# Mutating a nanobody against ribosome maturation factor RimP

The starting design is a 121-residue nanobody that sits against ribosome maturation factor RimP from Thermoproteaceae, using its three CDR loops and part of its framework. The structures here are modeled, so every effect on binding is a prediction rather than a measurement.

Target sequence: MLLGLCLTRSILDYRPVAFLKSWGPYAKLTAVSGRSMYVRVLEGPCVGVSREVALSLYPYYGWGRMEIEAEFGVEPANPPKAVRAVMRVPFGISEAVVRRQLEGFPLYEGSVALEYLEHVEFGEVVHVEPHPGAVLVHETRLRLVEIPVEDDAVVFRIG

Starting nanobody: QVQLVESGGGLVQAGGSLRLSCAASGFTKRVWRMEWYRQAPGKEREGVALVERSGHGTRYADSVKGRFTISRDNAKNTVYLQMNSLKPEDTAVYYCNVDVFITATDTEYYWGQGTQVTVSA

Folding the sequences together gives this model.
Amino acid sequence: MLLGLCLTRSILDYRPVAFLKSWGPYAKLTAVSGRSMYVRVLEGPCVGVSREVALSLYPYYGWGRMEIEAEFGVEPANPPKAVRAVMRVPFGISEAVVRRQLEGFPLYEGSVALEYLEHVEFGEVVHVEPHPGAVLVHETRLRLVEIPVEDDAVVFRIG
Amino acid sequence: QVQLVESGGGLVQAGGSLRLSCAASGFTKRVWRMEWYRQAPGKEREGVALVERSGHGTRYADSVKGRFTISRDNAKNTVYLQMNSLKPEDTAVYYCNVDVFITATDTEYYWGQGTQVTVSA
């Protein structure tokens, strides 16, 4: 299936999301390289993949242009429920804030954007059991490790 | 107002080195990702390297792995691309790109003006 970017111009651009009319609630997307990932299937302004999915499966492709498409294998999936997850989050971000935004999404290790008090803060998914791609659910044992707010080593200091 | 300024391009012989810089100003602390792209004459723009905010998320195109290194200096708000063992096929205009959150429901993508790299045989 040929898919391009579907940009919402929101935090969803940086979630593991595909905007498809069926296949849901989850799908497995496969690049021609054999790279694959679980994604949450949502309705969006167009048919396509989030920027995060595009760069994860085709990291060296010319995604700087909106009209570019790539080949994706698409199949319905039932990713495992995460048993446990560990995240680093800025001071002041509670488990309730994280769950409100990330429940129902597959978790992948690395940086994660979180909405907090009408702005965006950056955390990190450190560990996911049984493996990356498991979905955060209510039953998941979530452990949060606090990091300093506005840490220069984690956030670009611009301007 | 957001501004990106690339520098460090030029003419170099094959096997040589260059260091590109992308200095950013006018941004808040909402920078998600910074990337280098390149575009050769008559070709599509392609991704070269990226760094995520943590610095642990560096990625490289296969054609540049082992030769190019992306890094940053947070004190100077600058991202670097160290290009070693340059080849004629690396000849291109190199662009800096930044993903920025204005809010959780409003994101923007900024491009620099580009800097020319020319590698002679």

Numbering runs sequentially along each chain, without an antibody scheme. CDR3 pairs backbone to backbone with target R9 and I11, while binder W32 and F101 lie between the target's helical Y14 and the strands carrying A113 and F122. Binder E35 and D99 form salt bridges with target R51, and binder R33 with target E52. The framework rests on the target loop around Y60 and G64.

Each candidate is built on the best design so far, the incumbent. Mutations always refer to the binder.

## Candidate 1: F27D and Y109A

According to the prediction, the F27D/Y109A variant binds about as well as the starting design, which remains the incumbent. Position 27 has no lasting contact either way. Alanine gives up the tyrosine's hydrogen bonds to target D13 and Y14 and its packing against L7, R9 and R51. The pose shifts, and new contacts, including a salt bridge from binder R59 to target E52, may compensate.

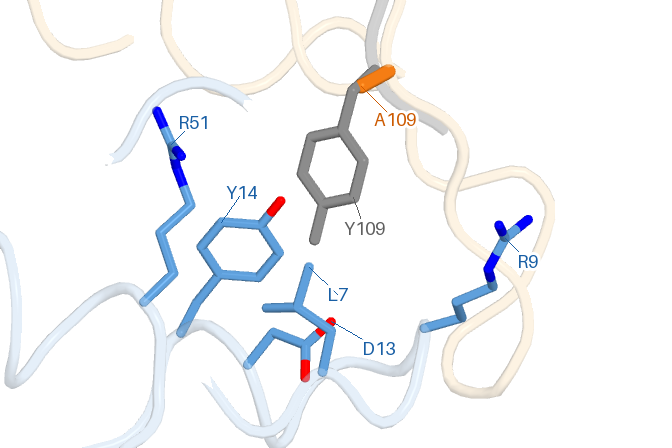
Y109A beside target L7, R9, D13, Y14 and R51, with the old side chain gray, the new one orange and target residues blue. Each close-up shows one of several predicted models, with close polar atoms joined by dashes; the text goes by what most predictions agree on, which may be fewer bonds.

## Candidate 2: A104M

In the A104M variant, predicted recognition of the target is greatly improved, and it becomes the incumbent. Methionine keeps alanine's backbone hydrogen bond to target I11 and its packing against I11 and E115, and also reaches L114 and V120. The added nonpolar contact plausibly explains the gain, although the pose also moves and binder R30 loses its hydrogen bond to target V120.

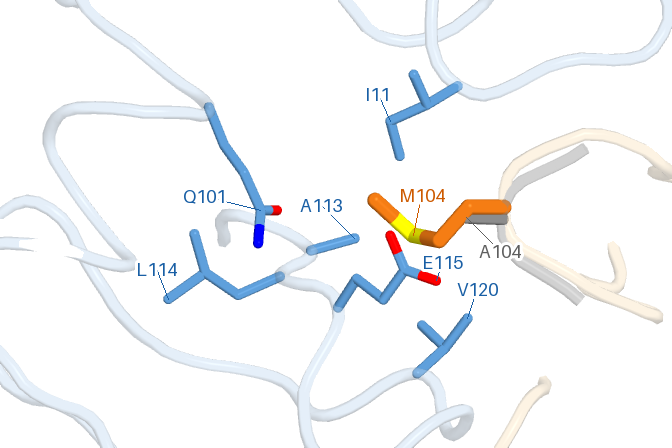
A104M among target I11, L114, E115 and V120.

## Candidate 3: E52D, R53W, M104A and T107V

Modeled binding strength for the E52D/R53W/M104A/T107V variant seems higher than for the incumbent, and all four mutations carry forward. Where arginine lay only against target F122, tryptophan also covers G123 and I147 and hydrogen-bonds to S111. Binder D52 preserves a hydrogen bond to target S111, and binder V107 keeps threonine's contacts, while the return to A104 gives up packing. The broad indole on the strand surface is the likeliest contributor, but it is not isolated here.

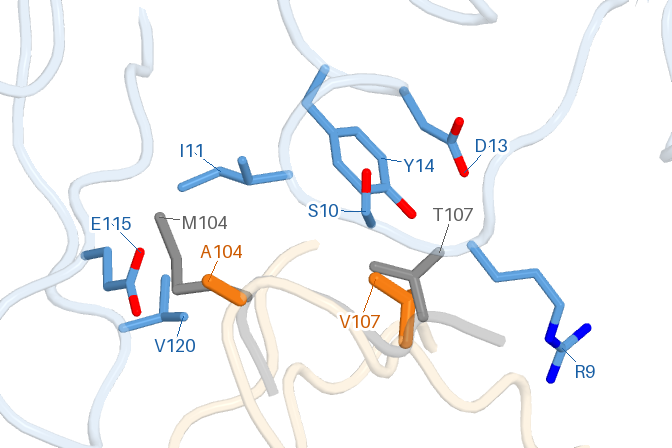
M104A and T107V along target R9, S10, I11, Y14, E115 and V120.

## Candidate 4: W53Y and T103S

The prediction has the W53Y/T103S variant binding worse than the incumbent, so it is dropped. In this model tyrosine retains target F122 but loses G123, I147 and the hydrogen bond to S111. Position 103 only grazes target V120 as either residue. The smaller footprint may matter, but the pair does not tell us which mutation is responsible.

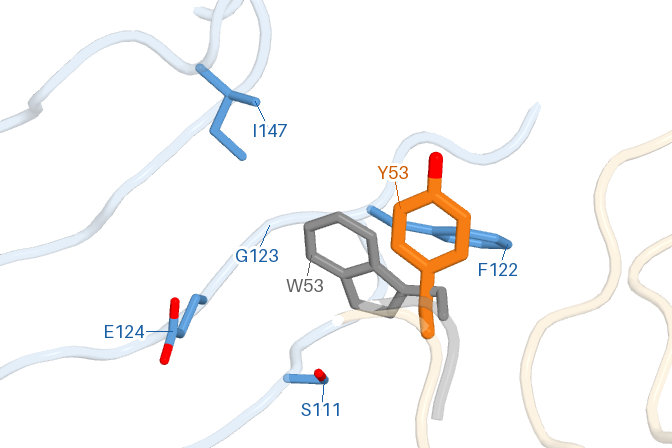
W53Y against target S111, F122, G123 and I147.

## Candidate 5: K29L and W53R

With K29L and W53R, computed recognition is far poorer than in the incumbent, and neither is kept. Position 29 loses a backbone hydrogen bond with target F156. Of the tryptophan's partners, arginine holds only target F122, and in the shifted pose binder D52 also lets go of target S111. A flexible, charged chain is probably a poor substitute for the ring, though K29L may share the cost.

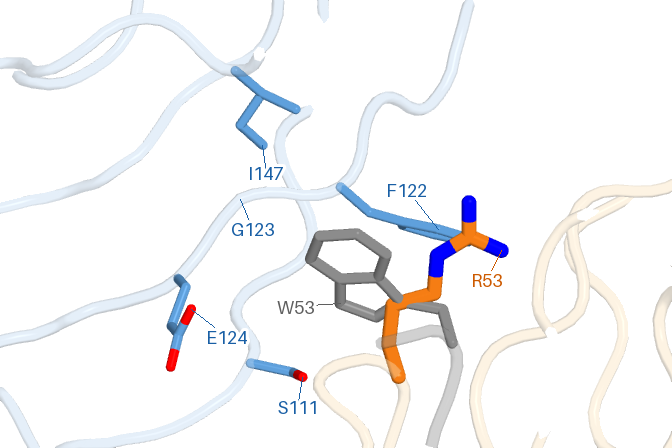
W53R against target S111, F122, G123 and I147.

## Candidate 6: F101M

Predicted binding strength for the F101M variant seems lower than for the incumbent, which stays. Phenylalanine touches target I11, Y14, A113, V120 and F122, whereas methionine misses I11 and F122. The slimmer side chain presumably fills this hydrophobic patch less completely in this background. Binder R59 also loses its salt bridge to target E52, and new framework contacts do not make up the difference.

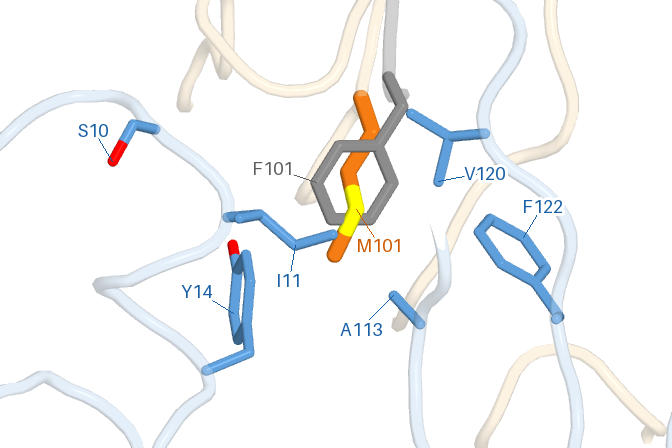
F101M among target I11, Y14, A113, V120 and F122.

## Candidate 7: D99I and F101M

According to the prediction, the D99I/F101M variant binds better than the incumbent, and it takes over. In the outgoing incumbent, aspartate hydrogen-bonds to target Y14 and forms a salt bridge with target R65. Isoleucine simply packs against the Y14 ring. Binder M101 now reaches target F122, and binder R45 and G47 pair with the backbone of target G62 and Y60.

Since F101M alone was unfavorable, the credit goes to D99I, at least alongside methionine. I infer that the surface beside target Y14 suits a nonpolar neighbor better than a carboxylate, which is costly to strip of water.

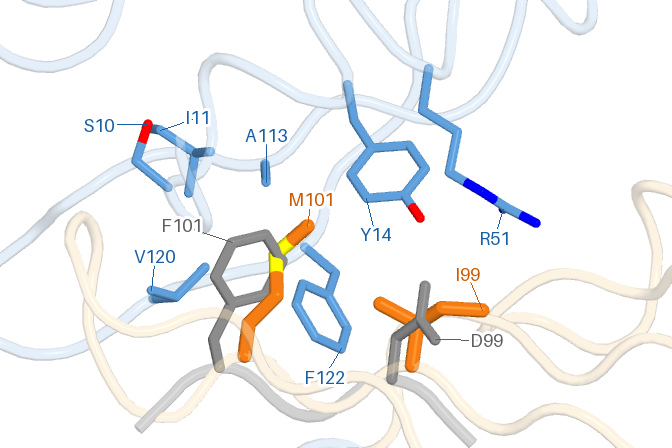
D99I and F101M near target I11, Y14, R51, A113, V120 and F122.

## Candidate 8: A104G

In the A104G variant, modeled recognition is about equal to that of the incumbent, so alanine stays. The backbone hydrogen bond to target I11 survives, and packing against target E115 gives way to a hydrogen bond from the glycine backbone. The methyl group appears dispensable.

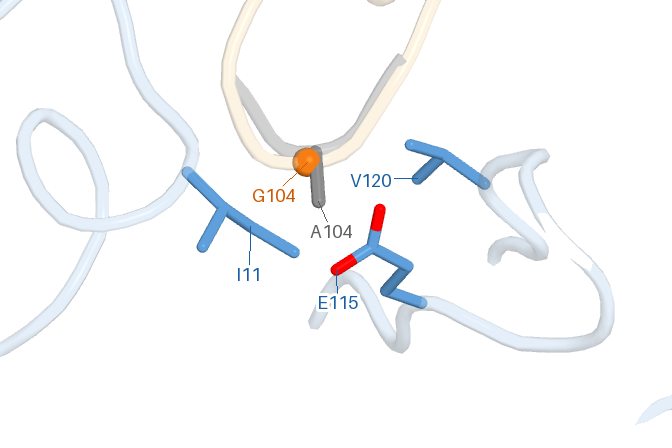
A104G beside target I11, E115 and V120.

## Candidate 9: T28V, S54T, N97Q and I99F

Computed binding strength for the T28V/S54T/N97Q/I99F variant seems far lower than for the incumbent, and the set is discarded. Positions 28 and 54 remain marginal. Binder Q97 gains a hydrogen bond to target R51, and the new phenylalanine touches R51 as well as Y14. Meanwhile binder Y109 loses contact with both. Crowding by the larger side chains is a reasonable guess, but no single mutation can be blamed.

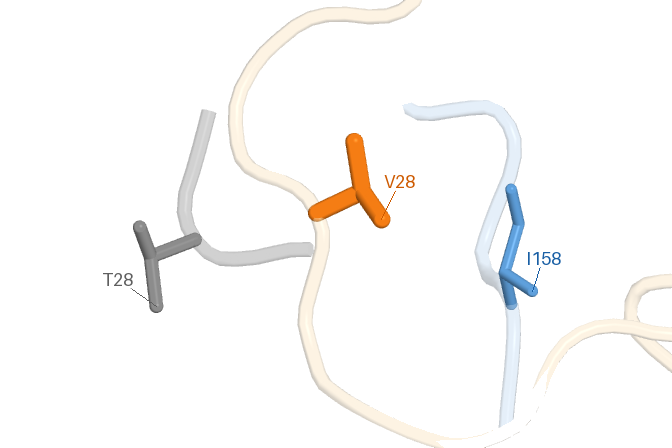
T28V near target I158, with the old binder laid onto the new pose.

## Candidate 10: D52T and Y109L

The D52T/Y109L variant is predicted to bind worse than the incumbent and is not kept. Threonine loses aspartate's hydrogen bond to target S111. Leucine still leans on target R51 but has no hydroxyl to offer target D13 and Y14. Because removing the tyrosine was tolerated in candidate 1, I would not assign the whole loss to position 109.

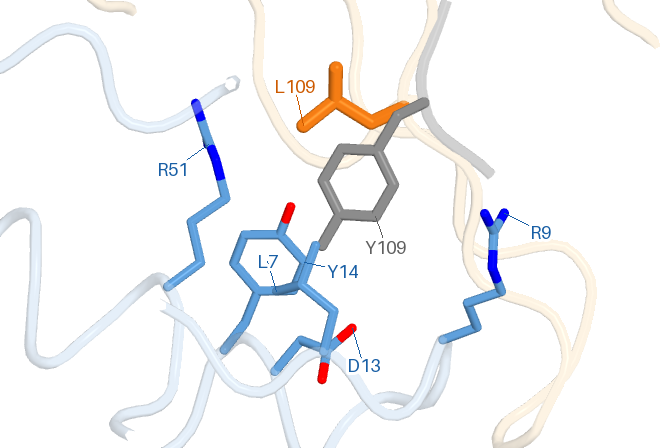
Y109L beside target L7, R9, D13, Y14 and R51.

## Candidate 11: K29G, R30P, A104L and T105N

With K29G, R30P, A104L and T105N, predicted recognition roughly matches the incumbent's, and nothing carries forward. Proline rests against target V120 and F122 but forfeits arginine's salt bridge to E121 and hydrogen bond to the V120 backbone. Leucine reaches only alanine's partners, target I11 and E115, unlike the earlier methionine. Positions 29 and 105 stay peripheral. The contacts do not explain why the polar losses cost so little.

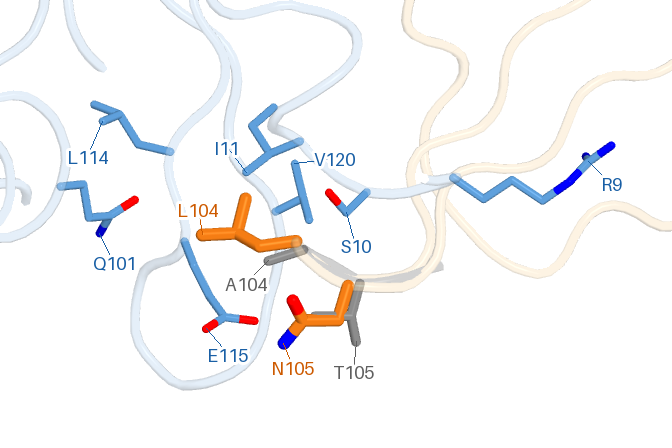
A104L and T105N near target R9, S10, I11 and E115.

## Candidate 12: T28Y and E46I

Expected binding strength for the T28Y/E46I variant seems level with the incumbent, which is retained. Position 28 goes from a glancing contact to a backbone hydrogen bond with target F156, and binder V31 pairs with target V154. Position 46 skims the target's Y60 loop either way, while binder W111 leaves target R65. The extra backbone pairing brings no evident net benefit.

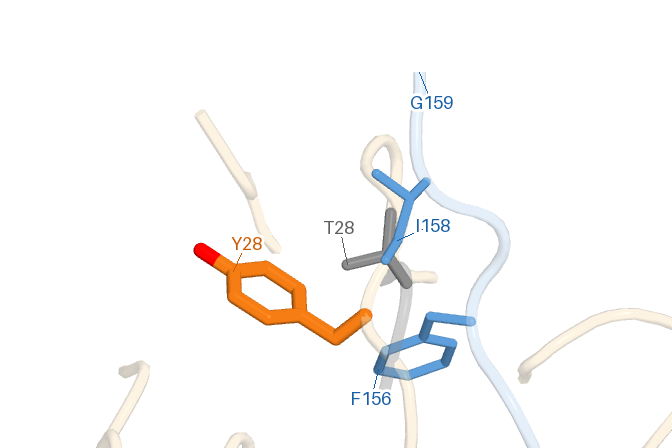
T28Y near target F156, I158 and G159.

## Candidate 13: R30K, G47A, D52N and Y109W

According to the prediction, the R30K/G47A/D52N/Y109W variant binds worse than the incumbent, so it is set aside. Lysine keeps the salt bridge to target E121 but not the hydrogen bond to V120. Alanine loses the backbone pairing with target Y60, and tryptophan hydrogen-bonds to target Y14 but not D13. Asparagine still holds target S111. Several separate polar losses may add up.

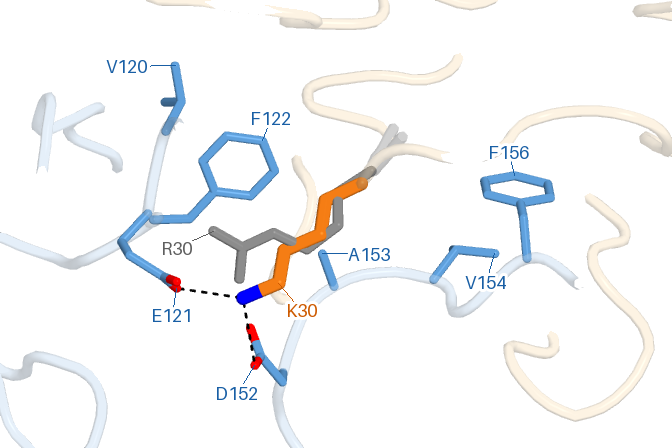
R30K among target V120, E121, F122 and A153.

## Candidate 14: W53R and V107F

In the W53R/V107F variant, modeled recognition is far poorer, and the incumbent stands. Arginine keeps target F122 and finds a salt bridge with E150, but abandons S111, G123 and I147. Phenylalanine reaches target Y14 while losing the backbone hydrogen bond with R9. The pose shifts and the framework releases target G62. Arginine at 53 again accompanies a large drop, though bulk at 107 may contribute.

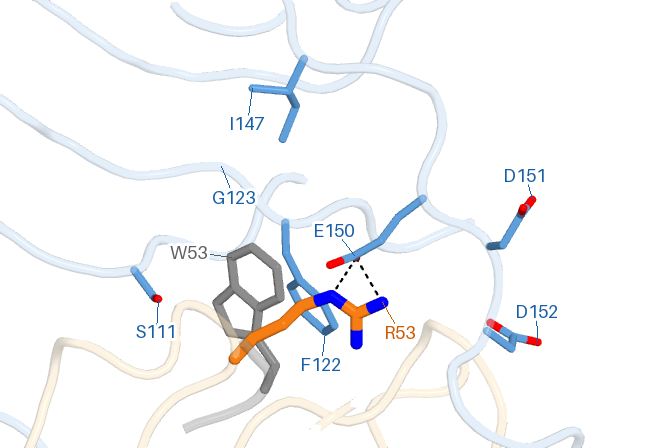
W53R among target S111, F122, G123, I147 and E150.

## Candidate 15: I99T and V107I

Predicted binding strength for the I99T/V107I variant seems lower than for the incumbent, and both mutations are dropped. Threonine still touches target Y14 and adds a hydrogen bond to it, while binder Y109 loses its own. Isoleucine at 107 keeps the backbone pairing with target R9 but no longer touches I11. This fits a preference for an aliphatic residue at 99, without isolating it.

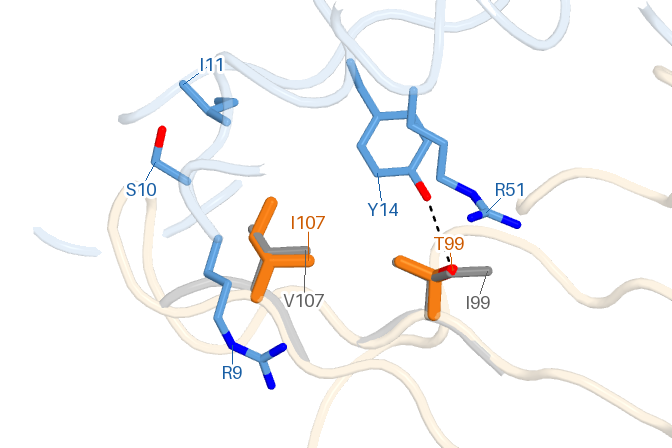
I99T and V107I near target R9, S10, I11, Y14 and R51.

## Candidate 16: W53Y

The W53Y variant is predicted to bind about as well as the incumbent, so tryptophan stays. Tyrosine lies against target S111, F122 and G123 and preserves the hydrogen bond to the G123 backbone, although it gives up I147 and the hydrogen bond to S111. Either ring apparently serves. The loss in candidate 4 may therefore reflect T103S or the earlier background.

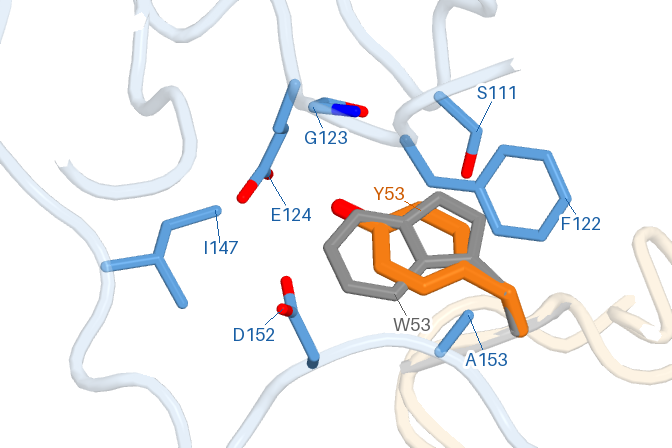
W53Y beside target S111, F122, G123 and I147.

## Candidate 17: R30S, W53Y, M101F and V107L

With R30S, W53Y, M101F and V107L, computed recognition is poorer than in the incumbent, which is kept. Serine loses arginine's polar contacts with target V120 and E121. Phenylalanine trades target Y14 for I11, while leucine trades I11 for D13 and Y14. The pose shifts, loosening the framework from target Y60 and G62. Tyrosine sits as it did alone, which points toward the other mutations or their combination.

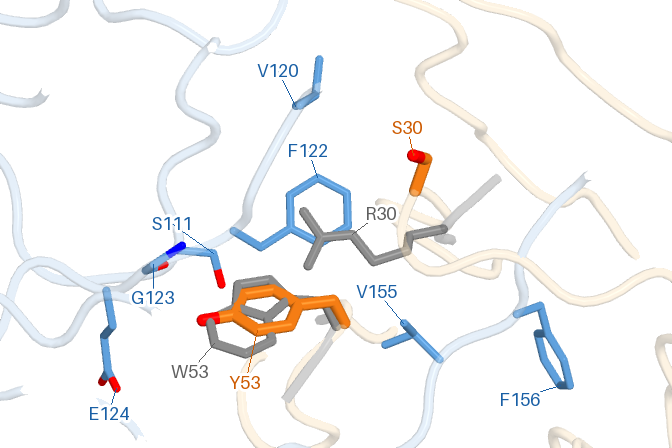
W53Y and R30S near target S111, V120, F122, G123 and V155.

## The resulting design

The best design overall is candidate 7, carrying E52D, R53W, D99I, F101M and T107V. It is predicted to bind far better than the start, and its interface is modeled with confidence.

Final nanobody: QVQLVESGGGLVQAGGSLRLSCAASGFTKRVWRMEWYRQAPGKEREGVALVDWSGHGTRYADSVKGRFTISRDNAKNTVYLQMNSLKPEDTAVYYCNVIVMITATDVEYYWGQGTQVTVSA

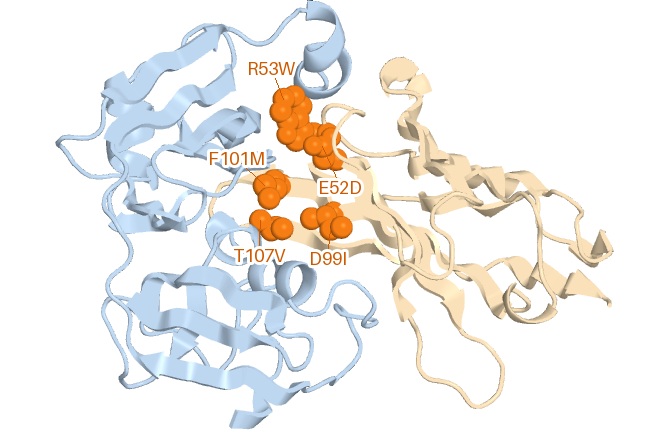
The whole final complex, with the target pale blue, the binder pale orange and side chains that differ from the start as orange spheres.

## What this target wants from a binder

The predictions favor a nonpolar center, with binder W32, I99 and M101 gathered around target Y14 and the neighboring A113, V120 and F122. Isoleucine is the favored residue at 99, and methionine at 101 was retained only in its company. At 53 they favor an aromatic ring that can donate a hydrogen bond, tryptophan or, in the final background, tyrosine, lying over target F122 and G123.

Along CDR3, the favored models keep backbone pairing with target R9 and I11, with a compact valine at binder position 107. Position 104 is permissive, although methionine gave a large predicted gain early and was not retried in the final background. Around the center, binder D52 hydrogen-bonds to target S111, binder E35 pairs with target R51, binder R33 and R59 pair with target E52, and the framework follows the target's Y60 loop. Binder R30 and Y109 add polar contacts, though each was replaced in one combination without a net cost.

The predictions argue against arginine at 53 and aspartate at 99, and more tentatively against phenylalanine at 99 or 107. Most of that evidence comes from combined mutations, which also show that a new hydrogen bond or salt bridge is no guarantee of better predicted binding when neighboring contacts are lost.